# Shaping a helical minibinder against a ChrB domain protein

The target is a ChrB C-terminal domain-containing protein from Pseudomonadota, possibly just one domain of it.

Target sequence: MLSPGEPQAVDGAIALLDRASYQARTWATRRHLWVDRAASAWLIKRFIDPQASFLWLDSPADCPADALGFDFDLATFTHIGDRVMFEVLRASFGVGNDKGLMGLGAMVHALDVGGSFVPEAAGFEAMLGGVRQRVADDDHLMREIGAVLDSLYLHFSGESQPARGKNKEIT

Starting binder, 66 residues: NKKNKSKEEQKIERMIEILRTMAFVTKKFLKRANAPGMTKEEIKADLKELIARMKRYYAEFIKVAQ

The two are predicted to dock like this:
Amino acid sequence: MLSPGEPQAVDGAIALLDRASYQARTWATRRHLWVDRAASAWLIKRFIDPQASFLWLDSPADCPADALGFDFDLATFTHIGDRVMFEVLRASFGVGNDKGLMGLGAMVHALDVGGSFVPEAAGFEAMLGGVRQRVADDDHLMREIGAVLDSLYLHFSGESQPARGKNKEIT
Amino acid sequence: NKKNKSKEEQKIERMIEILRTMAFVTKKFLKRANAPGMTKEEIKADLKELIARMKRYYAEFIKVAQ
């Protein structure tokens, strides 16, 4: 709590969290996933909490008290400044220096709010839209789009970088 | 450096940050509302979320401005 009249730290800095405290948790967000929430769930499962369980909420009010909410008002994790949820999570858990995650972050940001041109973005959006038409729920959605995001992660990880020990890279 | 910022500078920076956040959530909503395959139910849920966020952000903006 700040005393009256004292300067307030307002730069939007994200405190670094210890992943060890966030293992085997229930994470929750609004159902009917789209770009940012789907990518965020992928990031959680692959890089933050590999034993994560997910709840796809009908309403934010349904979020259990012991679940980690993300990407809704008053959730445990919500956007900060002009960062999409994926970017906030990446920074919060110290996984942001990864070239693949930086590329995915740029793609998600471009799709969610616009700005930079990312060639892969339209293709991903089209695939996500197509998968949504074929699957019954967000669990099925995440199984299919998770594989696409795994592939894009590897793609961005190798983009513009000479392979370290990769003799098979096509230039 | 945070130590060297005046109280007025910190206040202005906070107000700008809140405005940027409000603009950001609005852009996010509009992009999703125009996304392929969005249903009316989904747009309504997204709009409800936007309204909740905007009410809270605007209240904070006014509080900081005082």

All structures and changes in binding described here come from computation, not measurement.

The binder lays two helices against the target. On helix 1, Phe24 and Val25 meet target His79, while Lys28 forms salt bridges with target Asp36, Asp71 and Asp112. On helix 2, Glu42, Asp46 and Arg56 pair with target Arg132, Arg30 and Asp73, respectively. Each trial alters the best design so far, called the parent.

## Trial 1

Problem: Binder Ala45, on helix 2, grazes target Arg30. What does Ala45Leu do?

Solution: It scores level with the parent and is set aside. Leucine only brushes target Arg30, His32 and Asp58, apparently gaining little packing.

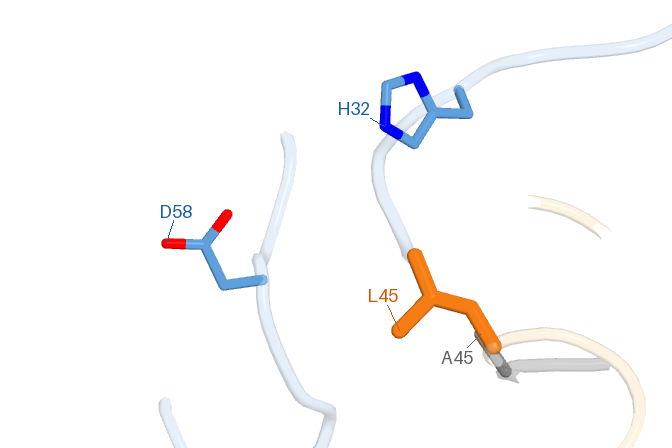
Ala45Leu beside target His32 and Asp58, with the old side chain gray, the new one orange and target residues blue. Dashes in these pictures mark polar contacts in a single prediction; only those that persist from model to model count as bonds in the text.

## Trial 2

Problem: Lys2, in the binder's N-terminal loop, has no stable target contact. Does Lys2Asn matter?

Solution: The change is computed to be neutral and is dropped. Asparagine makes no lasting contact either.

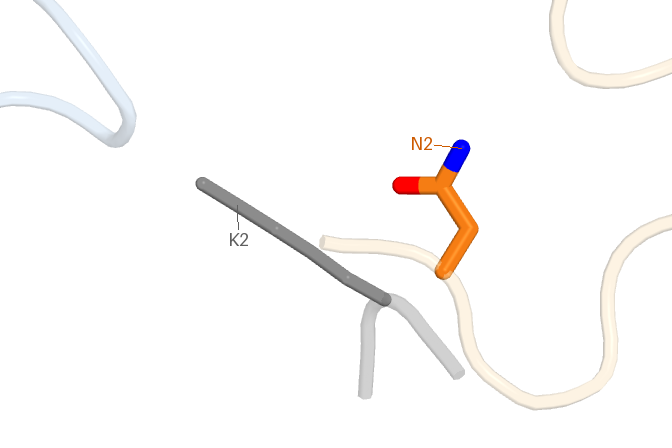
Lys2Asn, with the old binder superposed on the new pose and no target residue near enough to draw.

## Trial 3

Problem: Binder Arg14, on helix 1, rests against target Val10. How does Arg14Lys fare?

Solution: Predicted affinity holds steady, and the parent stays. Lysine loses the contact, suggesting it contributes little.

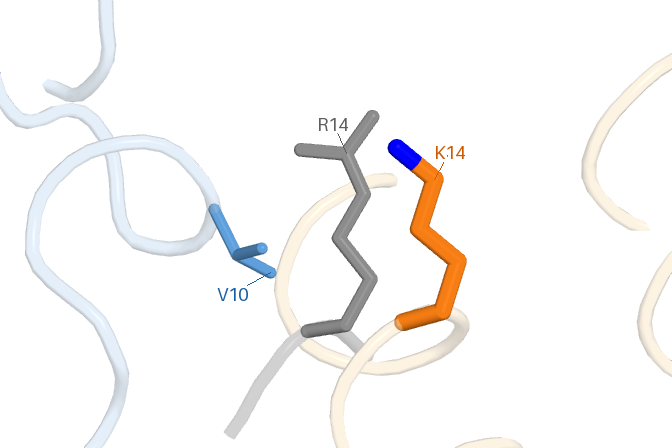
Arg14Lys near target Val10.

## Trial 4

Problem: Binder Glu49, on helix 2, lies against target Arg30, Phe72 and Asp73, hydrogen bonding to the Asp73 backbone. What follows from Glu49Asp?

Solution: The change is expected to enhance affinity and is kept. Aspartate retains the hydrogen bond and Phe72 contact, and binder Ala52 now meets target Asp73. The shorter acid may let the helix settle closer.

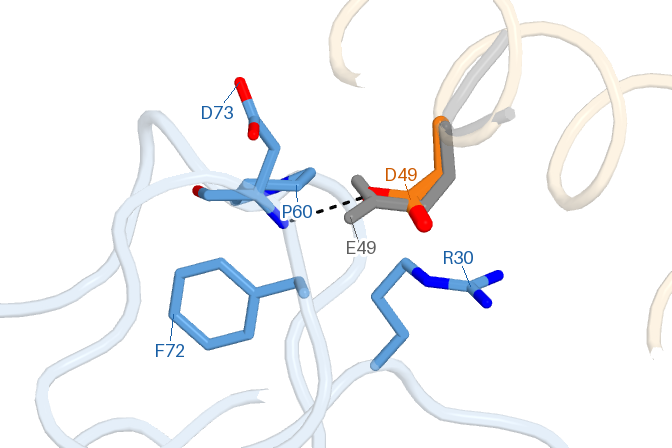
Glu49Asp among target Arg30, Pro60, Phe72 and Asp73.

## Trial 5

Problem: Binder Val25, on helix 1, touches target His79. What is the effect of Val25Ile?

Solution: The score hardly moves, so valine remains. Isoleucine touches the same histidine, its extra carbon apparently adding little.

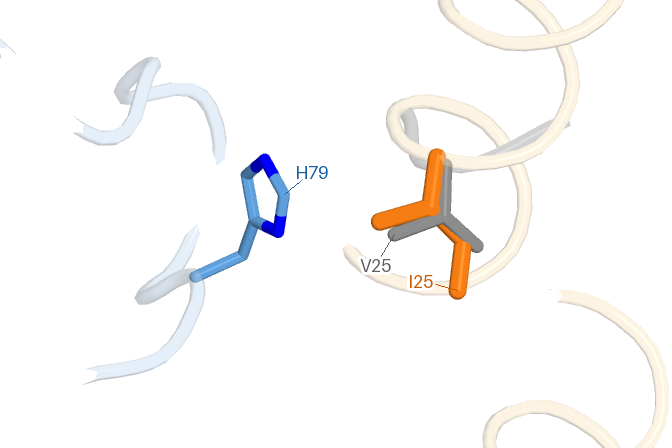
Val25Ile against target His79.

## Trial 6

Problem: Binder Lys31, on helix 1, contacts target Leu111 through Gly114. Binder Glu17, on that helix, and Met38, in the connecting loop, have no stable partners in this parent. How do Glu17Asn, Lys31Arg and Met38Asn fare together?

Solution: The combination scores above the parent, and all three are carried forward. Arg31 hydrogen bonds to the backbone of target Ala110 and Leu111, while neither asparagine finds a steady contact. Binder Arg56 and Tyr57 also engage target Glu6. Arginine's guanidinium suits backbone carbonyls, but this trial cannot apportion credit.

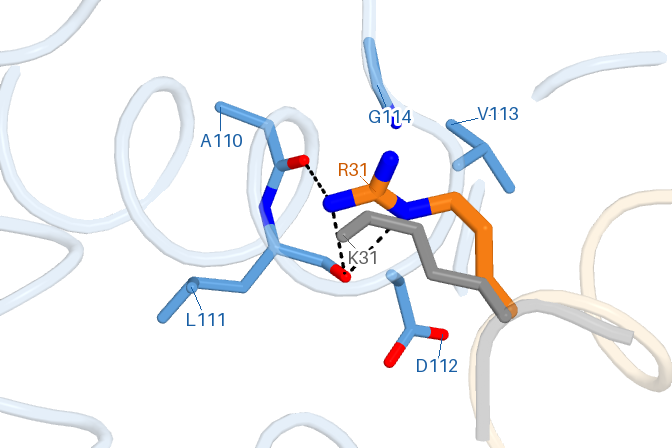
Lys31Arg beside target Ala110 through Gly114.

## Trial 7

Problem: Pro36, in the binder's connecting loop, sits against target Glu125. What does Pro36Val do?

Solution: It is computed to be unfavorable and is discarded. Valine leaves Glu125 and merely skims target Trp34. Proline's ring may both supply packing and hold the loop in shape.

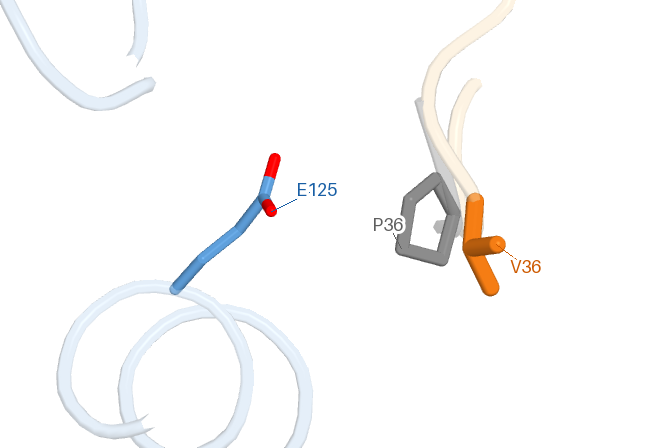
Pro36Val near target Glu125.

## Trial 8

Problem: Binder Arg32, on helix 1, leans on target Trp34, near the like charge of target Arg132. What happens with Arg32Glu?

Solution: The reversal is expected to reduce affinity sharply, so arginine stays. Glutamate keeps Trp34 and pairs with target Arg37, but lies near target Asp112. Binder Arg31 also loses its hydrogen bond to target Ala110. Repulsion and that disruption probably outweigh the new salt bridge.

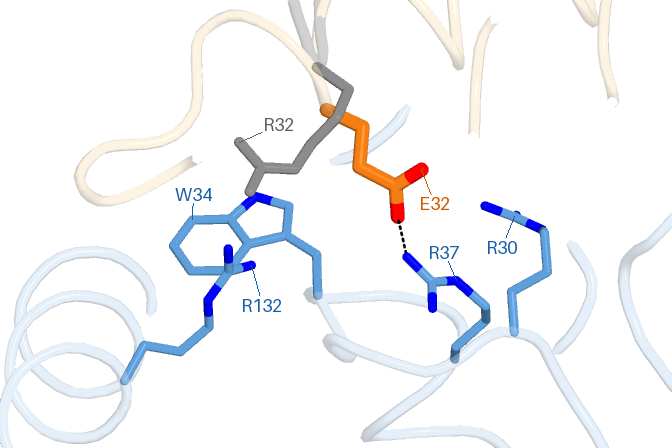
Arg32Glu among target Arg30, Trp34, Arg37 and Arg132.

## Trial 9

Problem: Binder Arg31 hydrogen bonds to the backbone of target Ala110 and Leu111 and contacts Asp112 through Gly114. How does Arg31Leu compare?

Solution: It is inferior by the score and is not kept. Leucine still touches target Asp112 and Val113, but its side chain cannot donate hydrogen bonds. New backbone bonds from binder Thr21 and Lys27 apparently fail to compensate.

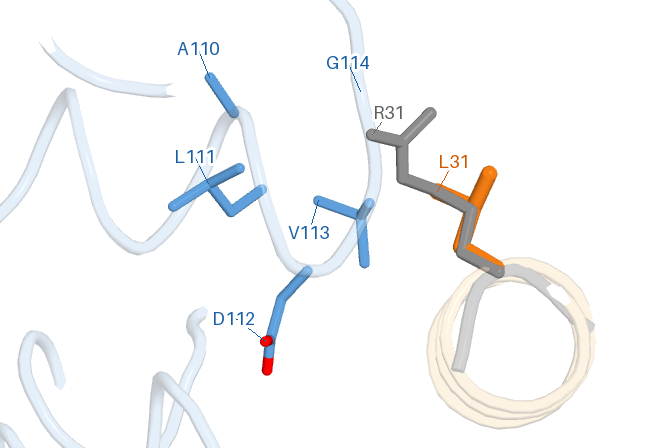
Arg31Leu beside target Ala110 through Gly114.

## Trial 10

Problem: Binder Asp49 hydrogen bonds to the backbone of target Asp73. What does Asp49Glu do in this parent?

Solution: It scores below the parent, and aspartate stays. Glutamate keeps the bond and adds packing on target Arg30 and Phe72, so the contacts do not explain the decline.

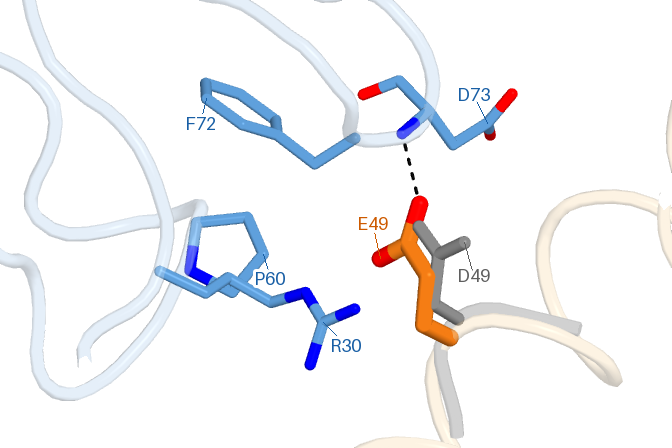
Asp49Glu among target Arg30, Pro60, Phe72 and Asp73.

## Trial 11

Problem: Binder Phe24, on helix 1, contacts target His79, Asp82, Arg83, Val84 and Val113. What comes of Phe24Val?

Solution: A large gain in affinity is predicted, making this the new parent. Valine retains only His79 and Asp82, and the binder repositions. Its Arg20 reaches target Gly81 and Asp82, and its Thr21 hydrogen bonds to the Gly81 backbone, although helix 2 gives up some polar contacts. The ring may have been propping helix 1 away from this target loop.

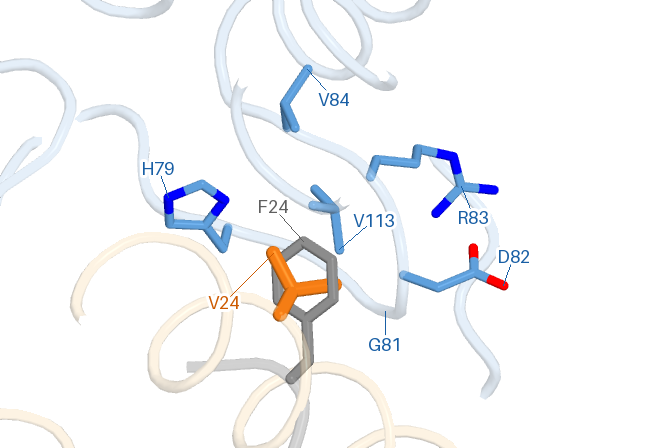
Phe24Val with target His79, Gly81 through Val84, and Val113.

## Trial 12

Problem: Binder Val25 still touches target His79. Does Val25Leu make a difference?

Solution: By the score it is equivalent, and the parent stands. Leucine keeps the contact, as isoleucine did, suggesting tolerance for several aliphatic shapes.

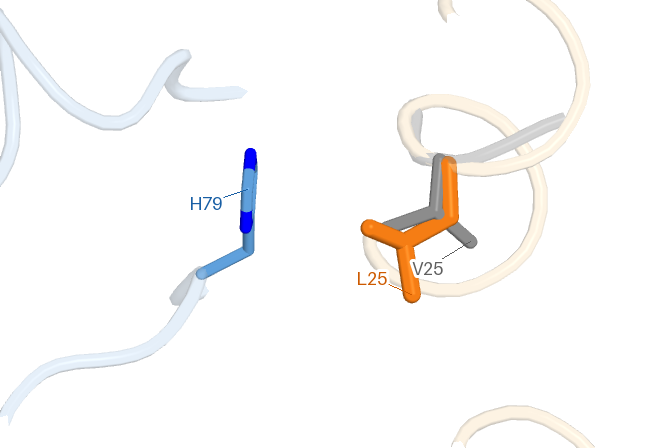
Val25Leu against target His79.

## Trial 13

Problem: Binder Arg32 remains on target Trp34, close to target Arg132. How does Arg32Asn fare?

Solution: It is computed to be neutral and is not adopted. Asparagine keeps Trp34, while binder Asn38 and Glu42 gain hydrogen bonds to target Arg132 and His32, respectively. Positive charge seems dispensable here, so glutamate's penalty probably came from being negative.

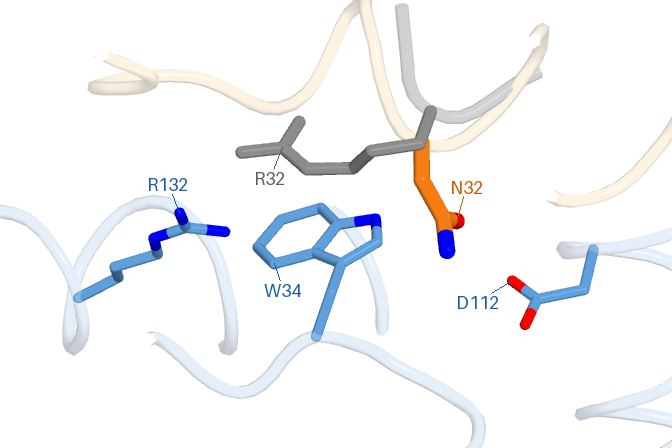
Arg32Asn among target Trp34, Asp112 and Arg132.

## Trial 14

Problem: Binder Glu13, on helix 1, only brushes target Val10 and Asp11. What does Glu13Gly do?

Solution: Little change in affinity is expected, and glutamate stays. Glycine has no stable contact, suggesting this position is peripheral.

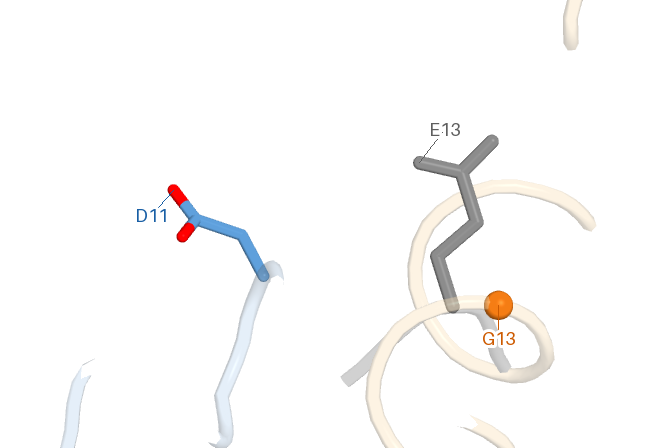
Glu13Gly near target Asp11.

## Trial 15

Problem: Binder Val24 sits against target His79 and Asp82. What is the result of Val24Tyr?

Solution: The variant scores far below the parent and is rejected. Tyrosine touches target Asp82 and Val113 but leaves His79, as does binder Thr21. Binder Lys28 loses its packing on target Asp36 and its backbone hydrogen bond with target Asp112. Like phenylalanine, tyrosine seems too bulky for helix 1 to seat well.

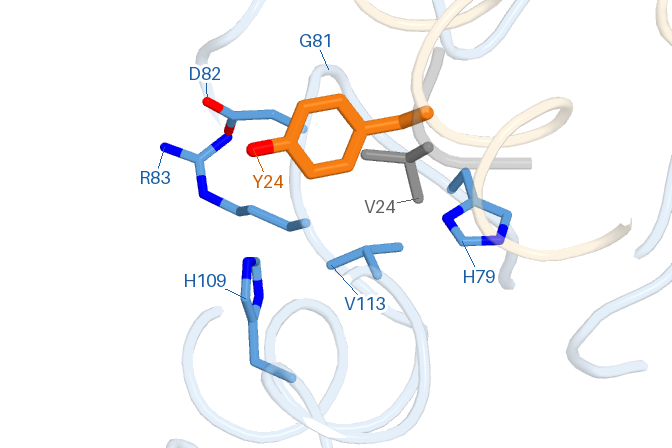
Val24Tyr with target His79, Gly81 through Arg83, His109 and Val113.

## Trial 16

Problem: Binder Glu13 lies in light contact with target Val10 and Asp11. How does Glu13Thr compare?

Solution: The two designs score alike, so the parent continues. Threonine rests on Asp11, seemingly to little effect.

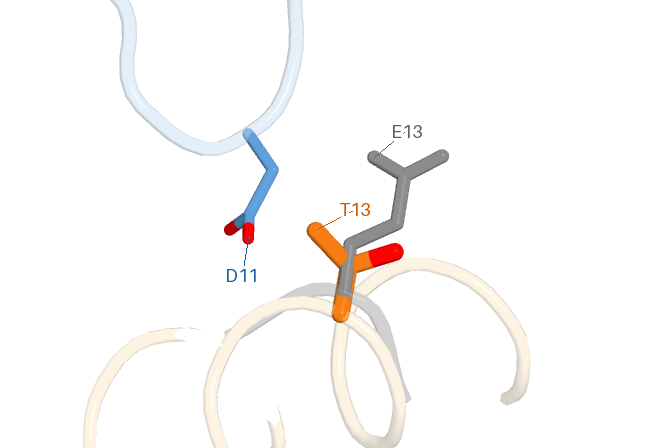
Glu13Thr near target Asp11.

## Trial 17

Problem: Binder Arg20, on helix 1, lies against target Gly81 and Asp82. What follows from Arg20His?

Solution: Predicted affinity is essentially unchanged, and arginine is retained. Histidine covers the same residues, so packing may matter more than charge.

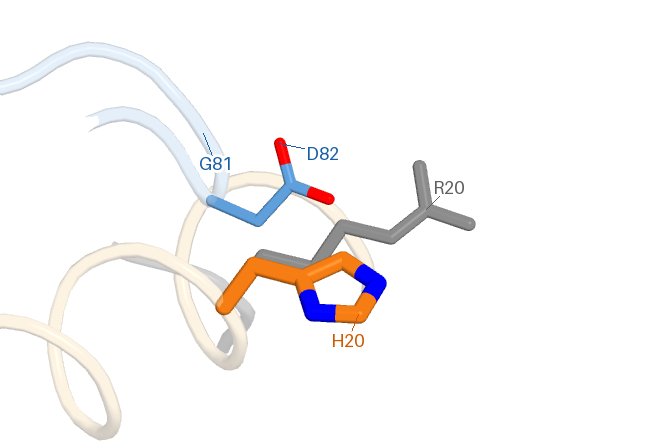
Arg20His against target Gly81 and Asp82.

## Trial 18

Problem: Binder Asn17 now hydrogen bonds to the backbone of target Gly81. What does Asn17Gln do?

Solution: It scores on a par with the parent and is left out. Glutamine only grazes Gly81, implying that the lost bond is not essential.

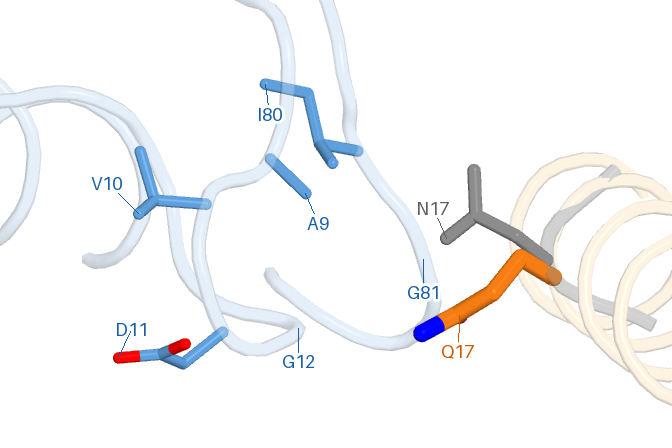
Asn17Gln near target Ala9 through Gly12, Ile80 and Gly81.

## Trial 19

Problem: Binder Asp49 now contacts target Arg30 and Phe72, with a salt bridge to Arg30 and a hydrogen bond to the target Asp73 backbone. How does Asp49Glu fare in this pose?

Solution: This time it is computed to be neutral, and aspartate remains. Glutamate loses the salt bridge but keeps the hydrogen bond and adds packing on Asp73. Aspartate's earlier advantage appears to depend on the pose.

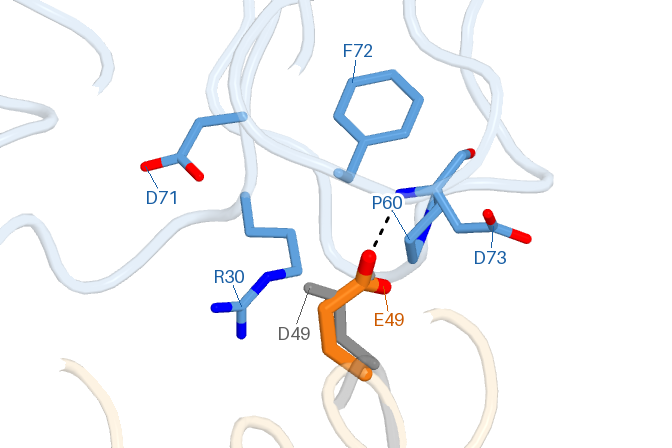
Asp49Glu among target Arg30, Pro60 and Asp71 through Asp73.

## What the predictions favor

The best design, from trial 11, carries Glu17Asn, Phe24Val, Lys31Arg, Met38Asn and Glu49Asp. It scores far above the start, and its interface is predicted with confidence.

Final binder: NKKNKSKEEQKIERMINILRTMAVVTKKFLRRANAPGNTKEEIKADLKDLIARMKRYYAEFIKVAQ

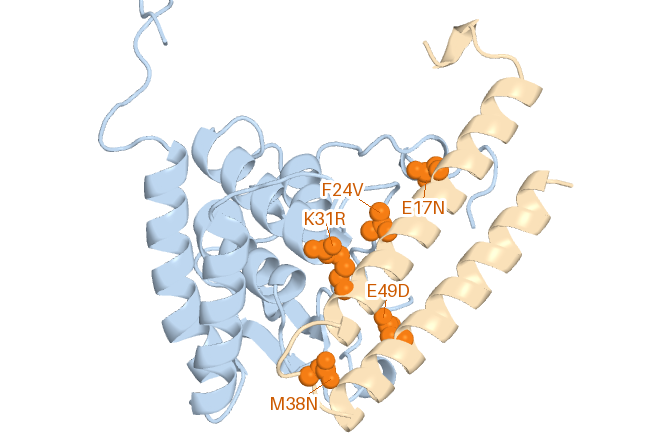
The final complex, with the target pale blue, the binder pale orange and side chains differing from the start as orange spheres.

On helix 1, the predictions favor compact valine at binder position 24, against target His79 and Asp82, and an aliphatic residue at 25. Arginine at 31 suits the backbone carbonyls of target Ala110 and Leu111. Position 32 accepts arginine or asparagine against target Trp34, and proline is preferred to valine at loop position 36.

On helix 2, an acid at binder position 49 bonds to the target Asp73 backbone, with aspartate matching or beating glutamate by the score. Binder Lys28, Arg53 and Arg56 pair with target aspartates, and binder Glu42 and Asp46 with target arginines, though none of these positions was varied.

Binder positions 2, 13, 14, 17, 20 and 45 tolerate the substitutions tried. The predictions chiefly warn against an aromatic ring at 24, negative charge at 32 and replacing the hydrogen bond donor at 31 with a hydrophobic side chain.